Biochemist: An arginine on one of the target's strands, flanked by acidic loop residues, marks this site. The target is a DUF4242 domain-containing protein from Rhodobacterales, and the binder is an antibody Fv.

Target: MDLYIIRRHGIWSNEDELAATNEKSLQVGQEMQDRLRWIRSYAVTEEDGRIGSVCIYEASDREAIREHGQRIGAPSEDVRRAFGTAVKREDPEPVTAV

Starting Fv: VH: EVQLVESGGGLVKPGGSLKLSCTASGFTFSKYIMSWVRQTPEKRLEWVAFINDKGNITYYPDTVKGRFTISRDNAENTLYLQMSSLKSEDTAIYYCARHVKTGMDYWGLGTTLTVSS VL: DIQMTQSPSSLSASLGGRVTITCKASQDIYLQLAWYQHKPGKGPRLLIHYGSILQPGIPSRFSGSGSGRDYSFSISNLEPEDVATYYCLQSRLPESFGAGTKLELK

The predicted pose of the binder on its target:
């Protein structure tokens, strides 16, 4: 499996919409567990106050990422395969948005 | 049922001022981004103001920037548009609209502003 | 600022037919595009958001597609209630609408 970075730009107008997408993402991820694994997501505030994301997944290929995005109602055209990783320290304690 | 009801439209002379109101019901108003959108006599839709849920982020197109101010009172479930230095090209039906994701899912029926000598 | 070029400006089509409307943005809008139906005396109705996602309650004969700057909207199996003006909206601030497409039945 390869590591993928998925950017979504301003797709959510409030936190309730994000939470609903996250629930769907867990459900679909369970159904697709042989093709992808959700690693981590960062919810970001866009300049207009809408919510976007940076998501990190392991997946068998880019099609698994595309299919997952369609099934959760949050498609993205900005999907990049990571060619390398540098780690300085462990990730900070997660923000409890869910 | 979600409802958005605009009011405060009327006839105003050029250079005048007017304040529009939009009363919201049937949803938690304080959780939603809101906009004002107008329909011109030529049947074009123009976005004119945007305000986030907390009321601390606002945006305007250059055509109204400095003349229009969007605000909200979350305790009263009311959205406002204060308009000043009105021009004939501001003549339109003004709609209040609620945002979901990247669209506006509920709109009022509009209130009409006419700017004429 | 982002300009939206919507075409055609008007359409005439037969019941049961299919129509396609396009919107082209002057720069990438990252799927931040919605499609609206507008009938006289009513507020606009959201059909599709984020390029392709149907709003709840909207029939599947409405569809949207596209990416980057180029977006399409289609109606299949046209019905009499589909007579309306249709608009695209891009939602990167400042937001802007396409000029509209008036749909009539033959």
């Amino acid at each position: 499996m390869d590591l993928y970075i998925i950017r979504r730009h301003g797709i959510w107008s409030n936190e309730d919409e994000l939470a609903a997408t996250n629930e769907k993402s867990l459900q679909v991820g369970q159904e697709m567990q042989d093709r992808l694994r959700w690693i981590r997501s960062y919810a970001v505030t866009e300049e207009d106050g809408r919510i976007g994301s940076v998501c990190i997944y392991e997946a068998s290929d880019r099609e698994a990422i595309r299919e997952h995005g369609q099934r959760i109602g949050a498609p993205s055209e900005d999907v990049r395969r990571a060619f390398g990783t540098a780690v300085k320290r462990e990730d900070p304690e997660p923000v409890t948005a869910v | 049922e979600v409802q958005l009801v605009e009011s405060g439209g009327g006839l105003v002379k050029p250079g005048g001022s007017l304040k529009l109101s939009c009363t919201a019901s049937g949803f938690t108003f304080s959780k939603y981004i809101m906009s004002w959108v107008r329909q011109t006599p030529e049947k074009r839709l123009e976005w004119v103001a945007f305000i986030n849920d907390k009321g601390n982020i606002t945006y305007y197109p250059d055509t109204v920037k400095g003349r229009f101010t969007i605000s909200r009172d979350n305790a009263e479930n009311t959205l406002y548009l204060q308009m000043s230095s009105l021009k004939s090209e501001d003549t339109a039906i003004y709609y209040c609209a609620r945002h979901v994701k990247t669209g506006m899912d509920y709109w009022g029926l509009g209130t009409t502003l006419t700017v004429s000598s | 600022d982002i300009q939206m070029t919507q075409s055609p400006s008007s359409l005439s089509a037969s019941l049961g037919g299919r129509v396609t409307i396009t919107c082209k943005a002057s720069q990438d809008i990252y799927l931040q595009l919605a499609w609206y139906q507008h009938k006289p005396g009513k507020g606009p109705r959201l059909l599709i958001h984020y390029g392709s996602i149907l709003q709840p309650g909207i029939p599947s004969r409405f569809s949207g597609s596209g990416s980057g700057r180029d977006y399409s909207f289609s109606i299949s199996n046209l019905e009499p209630e589909d007579v309306a003006t249709y608009y695209c909206l891009q939602s990167r601030l400042p937001e802007s609408f396409g000029a509209g497409t008036k749909l009539e039945l033959k």

Structural biologist: All structures and binding outcomes here are computed predictions, not measurements. Numbering is sequential along each chain. HC and LC mark the antibody's heavy and light chains, and unmarked residues are the target's. That arginine, Arg50, starts out hydrogen-bonded to HC His99 and the LC Ser91 backbone, and salt-bridged to LC Glu95. Each mutant is compared with the parent, the best design so far.

Biochemist: HC Lys31 forms a salt bridge with Asp16, and the HC Lys101 backbone bonds to Ser13, Glu17 and Arg50. Summarise the consequence of HC K31E/K101P.

Structural biologist: Greatly reduced predicted binding, with no reliable pose. Glutamate may repel Asp16, while proline restricts the loop and lacks a backbone NH. Either could be responsible.

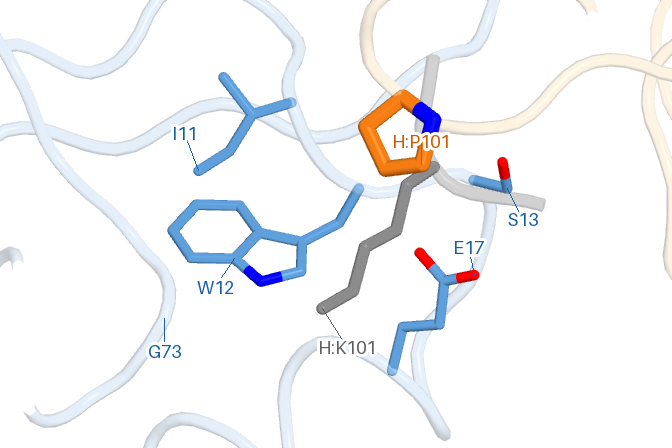
HC K101P near Ser13 and Glu17, with the old side chain gray, the new one orange and the target's residues blue. The close-ups each come from a single predicted structure, whose polar contacts are dashed; the description keeps to bonds found in a majority of the models.

Biochemist: HC Tyr32 grazes Asn14, and LC Ile53 rests on Gly73 and Pro75. Does HC Y32H with LC I53V reduce affinity?

Structural biologist: No, predicted affinity increases, making this the parent. Both positions keep their contacts, while LC Tyr50 gains a hydrogen bond to the His9 backbone and LC Ser67 meets Glu77. Smaller side chains may let the Fv settle closer.

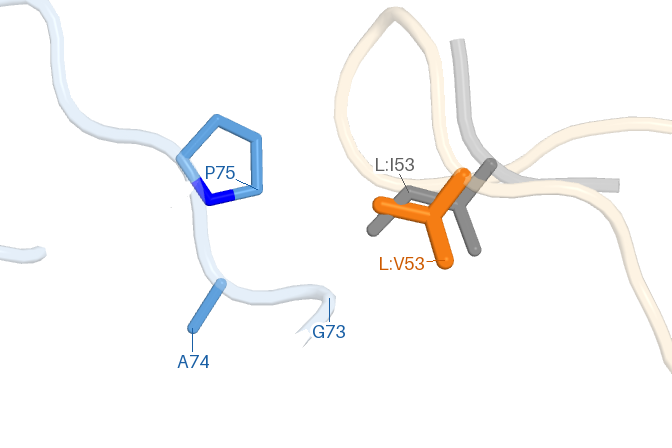
LC I53V beside Gly73 and Pro75.

Biochemist: In CDR-H3, HC Val100 brushes Ser13 and Glu17, HC Lys101 makes its backbone bonds, HC Thr102 leans on Ile11, and HC Gly103 has no lasting contact. I only want improvements. Does HC V100F/K101M/T102A/G103A qualify?

Structural biologist: It qualifies; predicted binding goes up, and all four carry forward. HC Phe100 lies against Glu17. HC Met101 covers Ile11, Trp12 and Glu17, keeping the backbone bond to Glu17. HC Ala102 bonds backbone to backbone with Ile11, while HC Ala103 stays clear. Burying nonpolar surface probably helps, though no replacement is isolated.

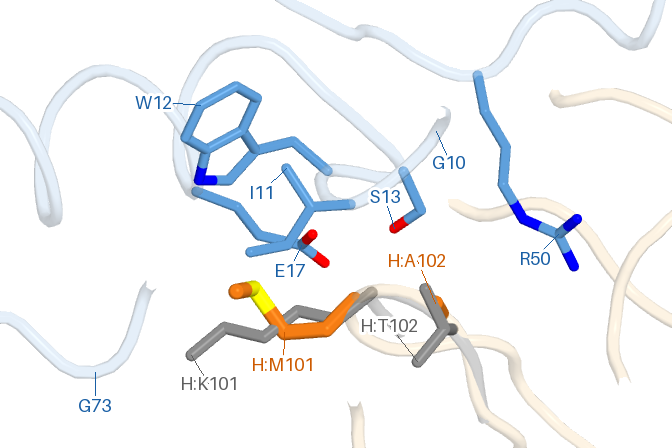
HC K101M/T102A with Ile11, Trp12 and Glu17.

Biochemist: HC Ile33 now only skims Ser13, Asp48 and Arg50, and LC Leu93 sits on Asp48. How does HC I33L with LC L93M change binding?

Structural biologist: It boosts predicted binding and becomes the parent. HC Leu33 settles against Ser13 and Arg50, and LC Met93 stays on Asp48. Leucine branches farther from the backbone, which may fit better, but methionine could also contribute.

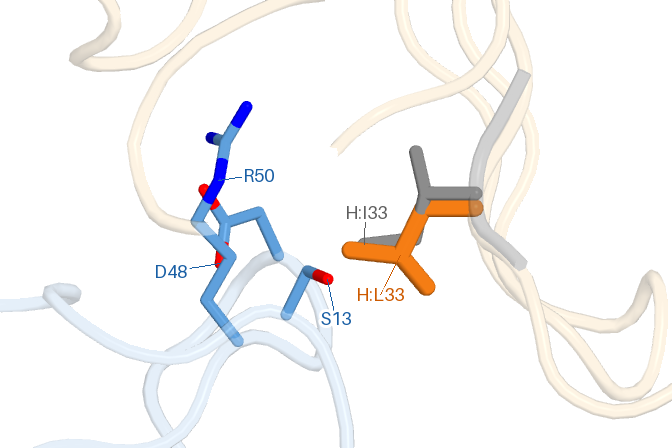
HC I33L among Ser13, Asp48 and Arg50.

Biochemist: LC Gln32 touches His9, and LC Gly51 has no stable contact. Does LC Q32H/G51A enhance affinity?

Structural biologist: No, predicted affinity is diminished. LC His32 adds a bond to the His9 backbone, but LC Tyr50 loses its own, and LC Leu31 leaves Ser76. LC Ala51 remains out of contact. The new bond may simply displace a more useful one.

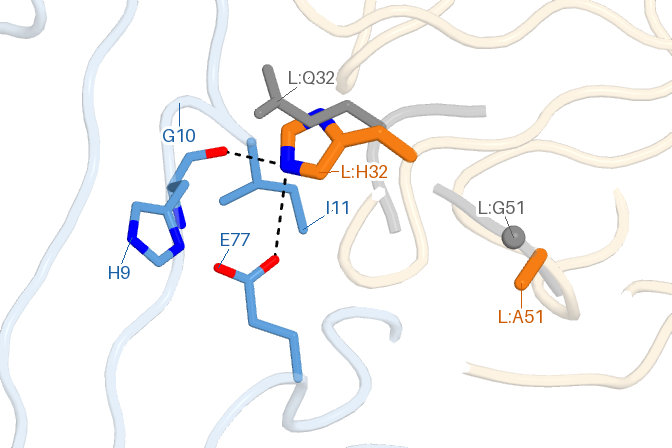
LC Q32H/G51A near His9 and Glu77.

Biochemist: HC Met101 covers Ile11, Trp12 and Glu17. LC Tyr50 bonds to His9 and touches Ile11 and Pro75, LC Ser52 grazes Gln70 and Pro75, and the LC Ser91 backbone holds Arg50. Summarise HC M101N with LC Y50F/S52F/S91F.

Structural biologist: Sharply reduced predicted binding. HC Asn101 keeps only the backbone bond, and LC Phe50 lacks the hydroxyl for His9. LC Phe52 presses on Gln70 and Pro75, and LC Phe91 still holds Arg50. The lost packing and hydrogen bond plausibly outweigh the added contact.

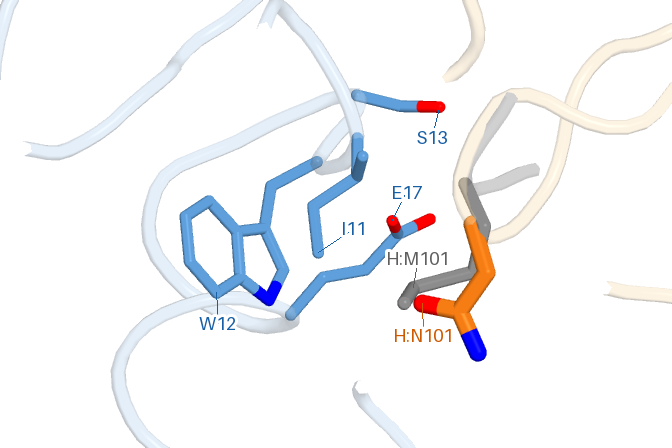
HC M101N beside Ile11, Trp12 and Glu17.

Biochemist: HC Asn52 brushes Asp48, while HC Tyr59 rests on it and bonds to the Glu47 backbone. HC Ala102 pairs with Ile11, and LC Tyr50 spans His9, Ile11 and Pro75. Does HC N52S/Y59K/A102G with LC Y50V reduce affinity?

Structural biologist: Yes, predicted affinity decreases. HC Gly102 keeps its backbone bond, but HC Ser52 loses touch, HC Lys59 hardly reaches Glu47 or Asp48, and LC Val50 retains only Pro75. Losing the tyrosines is the likely cost, despite lysine's complementary charge.

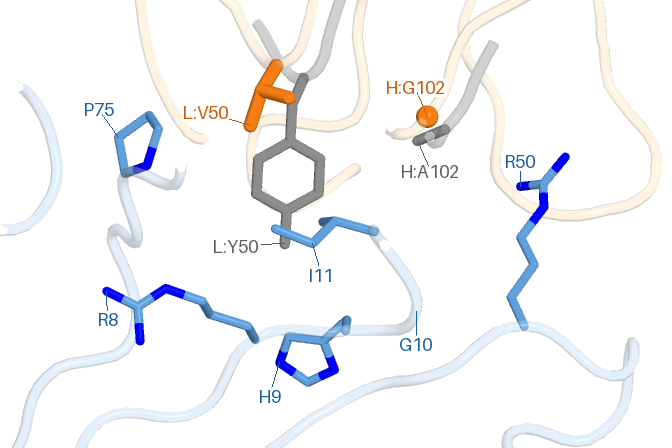
LC Y50V and HC A102G with His9, Ile11 and Pro75.

Biochemist: LC Gln32 lies on His9, and LC Ser52 skims Gln70 and Pro75. Does LC Q32H/S52T qualify as an improvement?

Structural biologist: It doesn't; predicted binding goes down, and the parent stands. LC Thr52 bonds to Gln70 and LC His32 to the His9 backbone, but LC Tyr50 again loses its bond. That recurrence suggests the histidine interferes with the tyrosine.

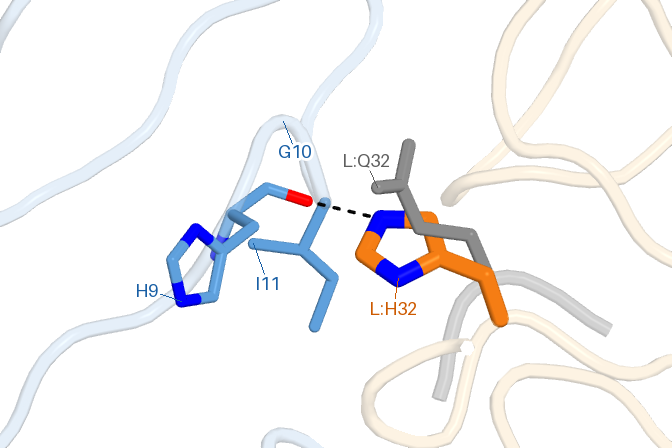
LC Q32H beside His9 and Ile11.

Biochemist: HC Leu33 contacts Ser13 and Arg50, HC Phe100 Glu17, HC Met101 Ile11, Trp12 and Glu17, and LC Val53 Gly73 and Pro75. What does restoring their starting residues, HC L33I/F100V/M101K with LC V53I, do?

Structural biologist: It erodes predicted binding. LC Ile53 keeps the same partners, but HC Ile33 loses Arg50, HC Val100 scarcely touches the target, and HC Lys101 retains only its backbone bond. Packing seems more useful here than positive charge near Glu17.

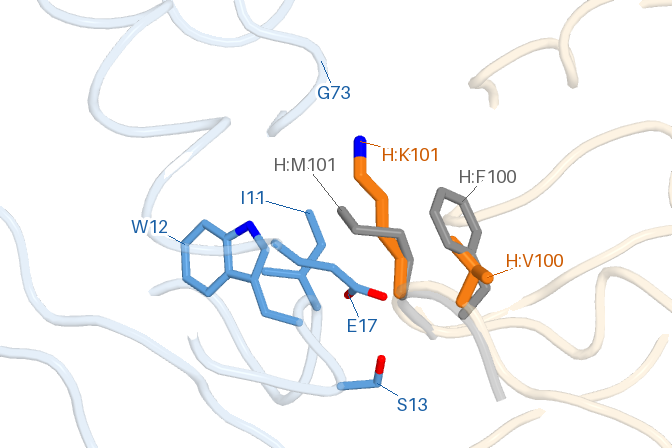
HC F100V/M101K near Ile11, Trp12 and Glu17.

Biochemist: HC Phe50 rests on Asp48, and HC Phe100 on Glu17. Does HC F50L/F100Y enhance affinity?

Structural biologist: No, modelled affinity is diminished. HC Leu50 only grazes Asp48, HC Tyr100 only grazes Ser13 and Glu17, and HC Leu33 slips off Ser13. Leucine may be too small, and the added hydroxyl may shift the ring.

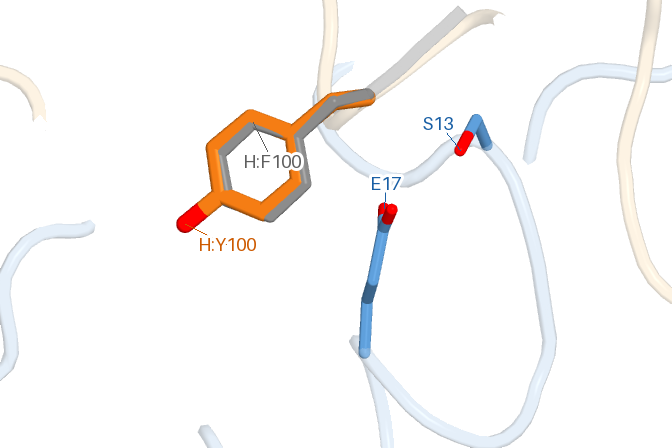
HC F100Y with Ser13 and Glu17.

Biochemist: LC Tyr50 spans His9, Ile11 and Pro75, with LC Ser52 just reaching Gln70 and Pro75. Summarise LC Y50N/S52A.

Structural biologist: Reduced predicted binding. LC Asn50 keeps only Pro75, LC Ala52 loses contact, and HC Met101 comes off Ile11. As with valine, removing the ring appears to loosen both chains around Ile11.

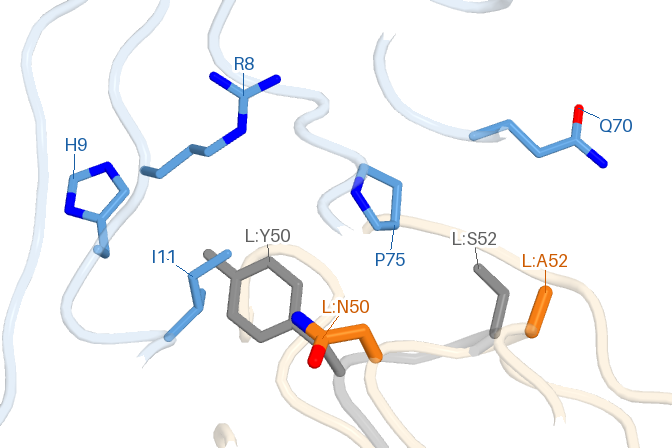
LC Y50N/S52A near His9, Ile11 and Pro75.

Biochemist: HC Tyr59 and LC Tyr50 bond to the backbones of Glu47 and His9, respectively. Does HC Y59H with LC Y50R reduce affinity?

Structural biologist: Yes, predicted affinity falls steeply. HC His59 merely brushes Asp48. LC Arg50 still touches Ile11 and Pro75, but bonds to the Pro75 backbone instead of His9. Neither seems to reproduce tyrosine's combination of ring and hydroxyl.

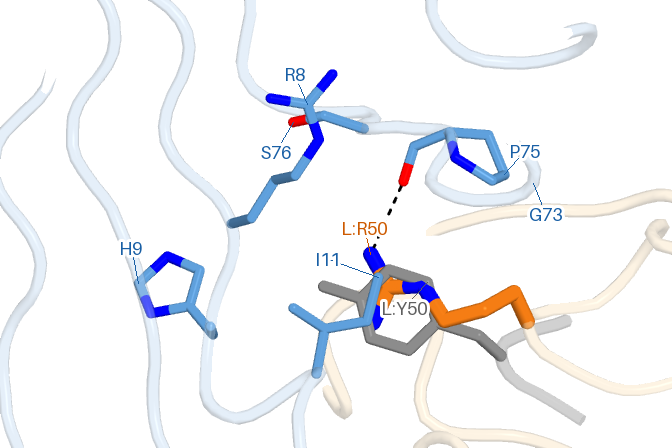
LC Y50R among His9, Ile11 and Pro75.

Biochemist: HC Phe100 lies on Glu17, and LC Val53 on Gly73 and Pro75. Does HC F100V with LC V53Y qualify as an improvement?

Structural biologist: It doesn't; predicted binding goes far down. HC Val100 makes little contact. LC Tyr53 adds packing and a bond to the Gln70 backbone, but LC Tyr50 loses its His9 bond and HC Met101 leaves Ile11. The larger side chain may prop the interface open.

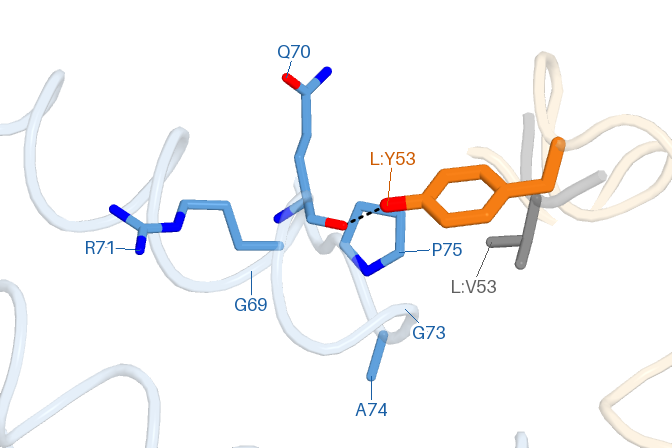
LC V53Y with Gln70, Gly73 and Pro75.

Biochemist: LC Tyr30 touches His9, while HC Leu33, Phe100 and Met101 cover Ile11 through Ser13, Glu17 and Arg50. How does HC L33I/F100V/M101K with LC Y30F change binding?

Structural biologist: It weakens predicted binding. LC Phe30 stays on His9, but the same heavy-chain packing disappears as with the earlier reversions, making those replacements the likelier cause.

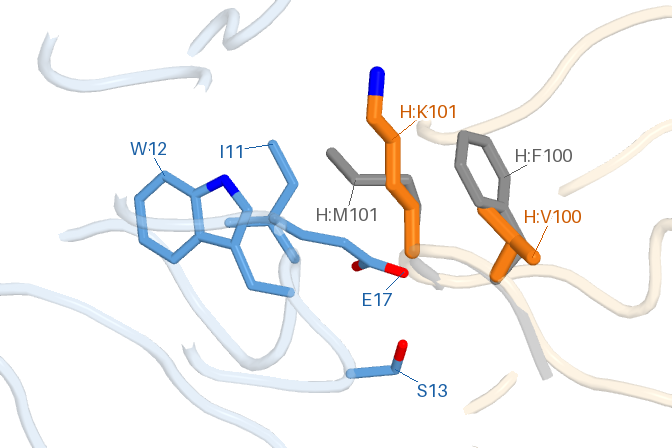
HC F100V/M101K beside Trp12, Ser13 and Glu17.

Biochemist: HC Ala102 pairs with Ile11, LC Tyr30 touches His9, LC Leu31 lies along Pro75 through Glu77, and LC Val53 meets Gly73 and Pro75. Does HC A102G with LC Y30K/L31W/V53F enhance affinity?

Structural biologist: No, predicted affinity is greatly diminished. HC Gly102 and LC Lys30 keep their partners. LC Trp31 shifts to Glu77 and Asp78, LC Phe53 extends to Gln70, and framework residues LC Ser67 and Gly68 release Glu77. The bulky rings probably crowd this loop.

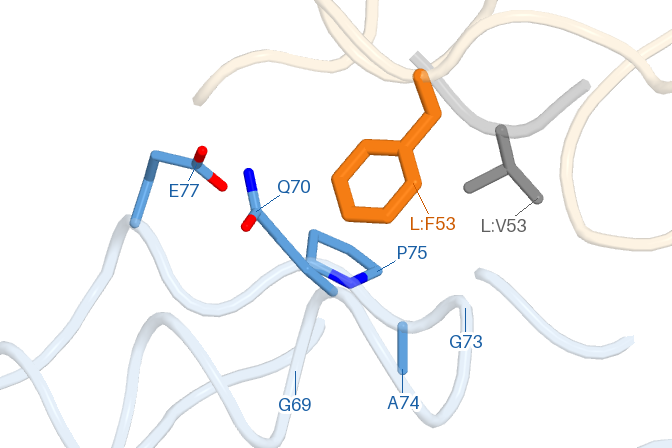
LC V53F near Gln70, Gly73 and Pro75.

Biochemist: HC Lys31 pairs with Asp16, and HC Phe50 rests on Asp48. Summarise HC K31Q/F50I.

Structural biologist: Strongly reduced predicted binding. HC Gln31 makes a backbone bond to Asn14, but the salt bridge is gone. HC Ile50 still touches Asp48, yet HC Tyr59 and His99 lose their bonds to Glu47 and Arg50. Both the charge and the ring may matter.

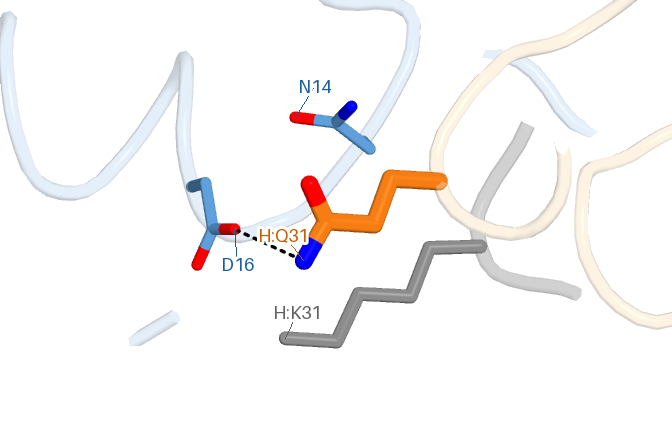
HC K31Q with Asn14 and Asp16.

Biochemist: HC Leu33, LC Ser91 and LC Glu95 all engage Arg50, and LC Tyr50 spans His9, Ile11 and Pro75. Does HC L33R with LC Y50W/S91F/E95D reduce affinity?

Structural biologist: Yes, predicted affinity drops heavily, and no dependable pose emerges. Arginine could repel the target's Arg50, aspartate could fall short of it, and the rings could clash, but no contacts are available to tell.

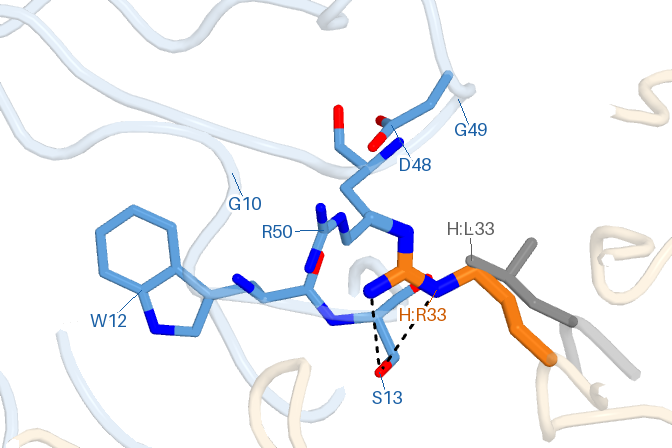
HC L33R near Ser13, Asp48 and Arg50.

Biochemist: HC His99 bonds to Arg50, and HC Ala102 to the Ile11 backbone. Does HC H99Q/A102L qualify as an improvement?

Structural biologist: It doesn't; predicted binding goes down sharply, and the pose is uncertain. Leucine may obstruct the close backbone approach that alanine and glycine allow, or glutamine may hold Arg50 poorly.

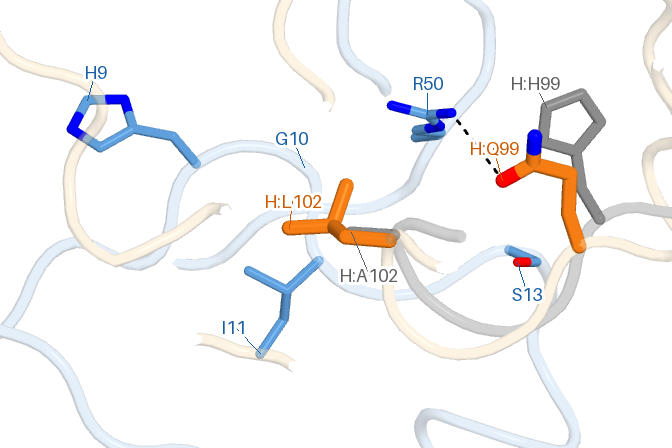
HC H99Q/A102L with Ile11 and Arg50.

Biochemist: Which design is best overall?

Structural biologist: The parent carrying HC Y32H/I33L/V100F/K101M/T102A/G103A and LC I53V/L93M. It has a confidently modelled interface and is predicted to bind far better than the start.

Final Fv: VH: EVQLVESGGGLVKPGGSLKLSCTASGFTFSKHLMSWVRQTPEKRLEWVAFINDKGNITYYPDTVKGRFTISRDNAENTLYLQMSSLKSEDTAIYYCARHFMAAMDYWGLGTTLTVSS VL: DIQMTQSPSSLSASLGGRVTITCKASQDIYLQLAWYQHKPGKGPRLLIHYGSVLQPGIPSRFSGSGSGRDYSFSISNLEPEDVATYYCLQSRMPESFGAGTKLELK

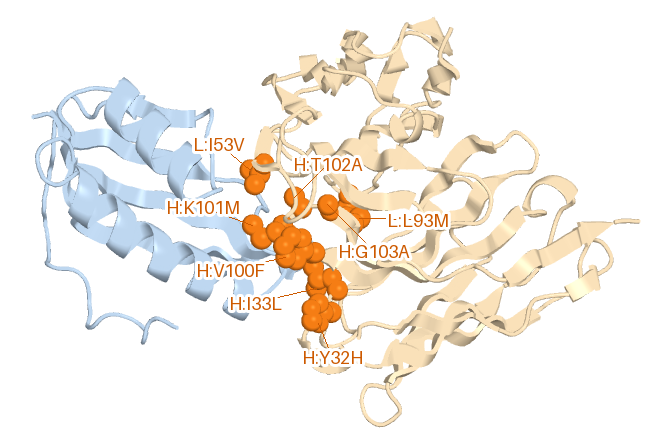
The final complex, with the target pale blue, the binder pale orange and side chains that differ from the start as orange spheres.

Biochemist: What does this target want from a binder?

Structural biologist: The predictions favor nonpolar packing around Ile11, Trp12 and Glu17, from HC Phe100 and Met101, with a small residue at HC 102 for backbone pairing. They favor surrounding Arg50 with HC Leu33, HC His99, LC Glu95 and the LC Ser91 backbone, and keeping HC Lys31 opposite Asp16. Asp48 suits HC Phe50, Ile57 and Tyr59 alongside LC Met93. Tyrosines at HC 59 and LC 50 both pack and bond to the target's backbone, while the Pro75 loop suits modest aliphatic residues at LC 31 and 53.

They disfavor large rings against that loop, histidine at LC 32, like charges facing Asp16 or Arg50, and new hydrogen bonds gained at the expense of existing ones. Since the replacements come in groups, each single-position preference remains an inference.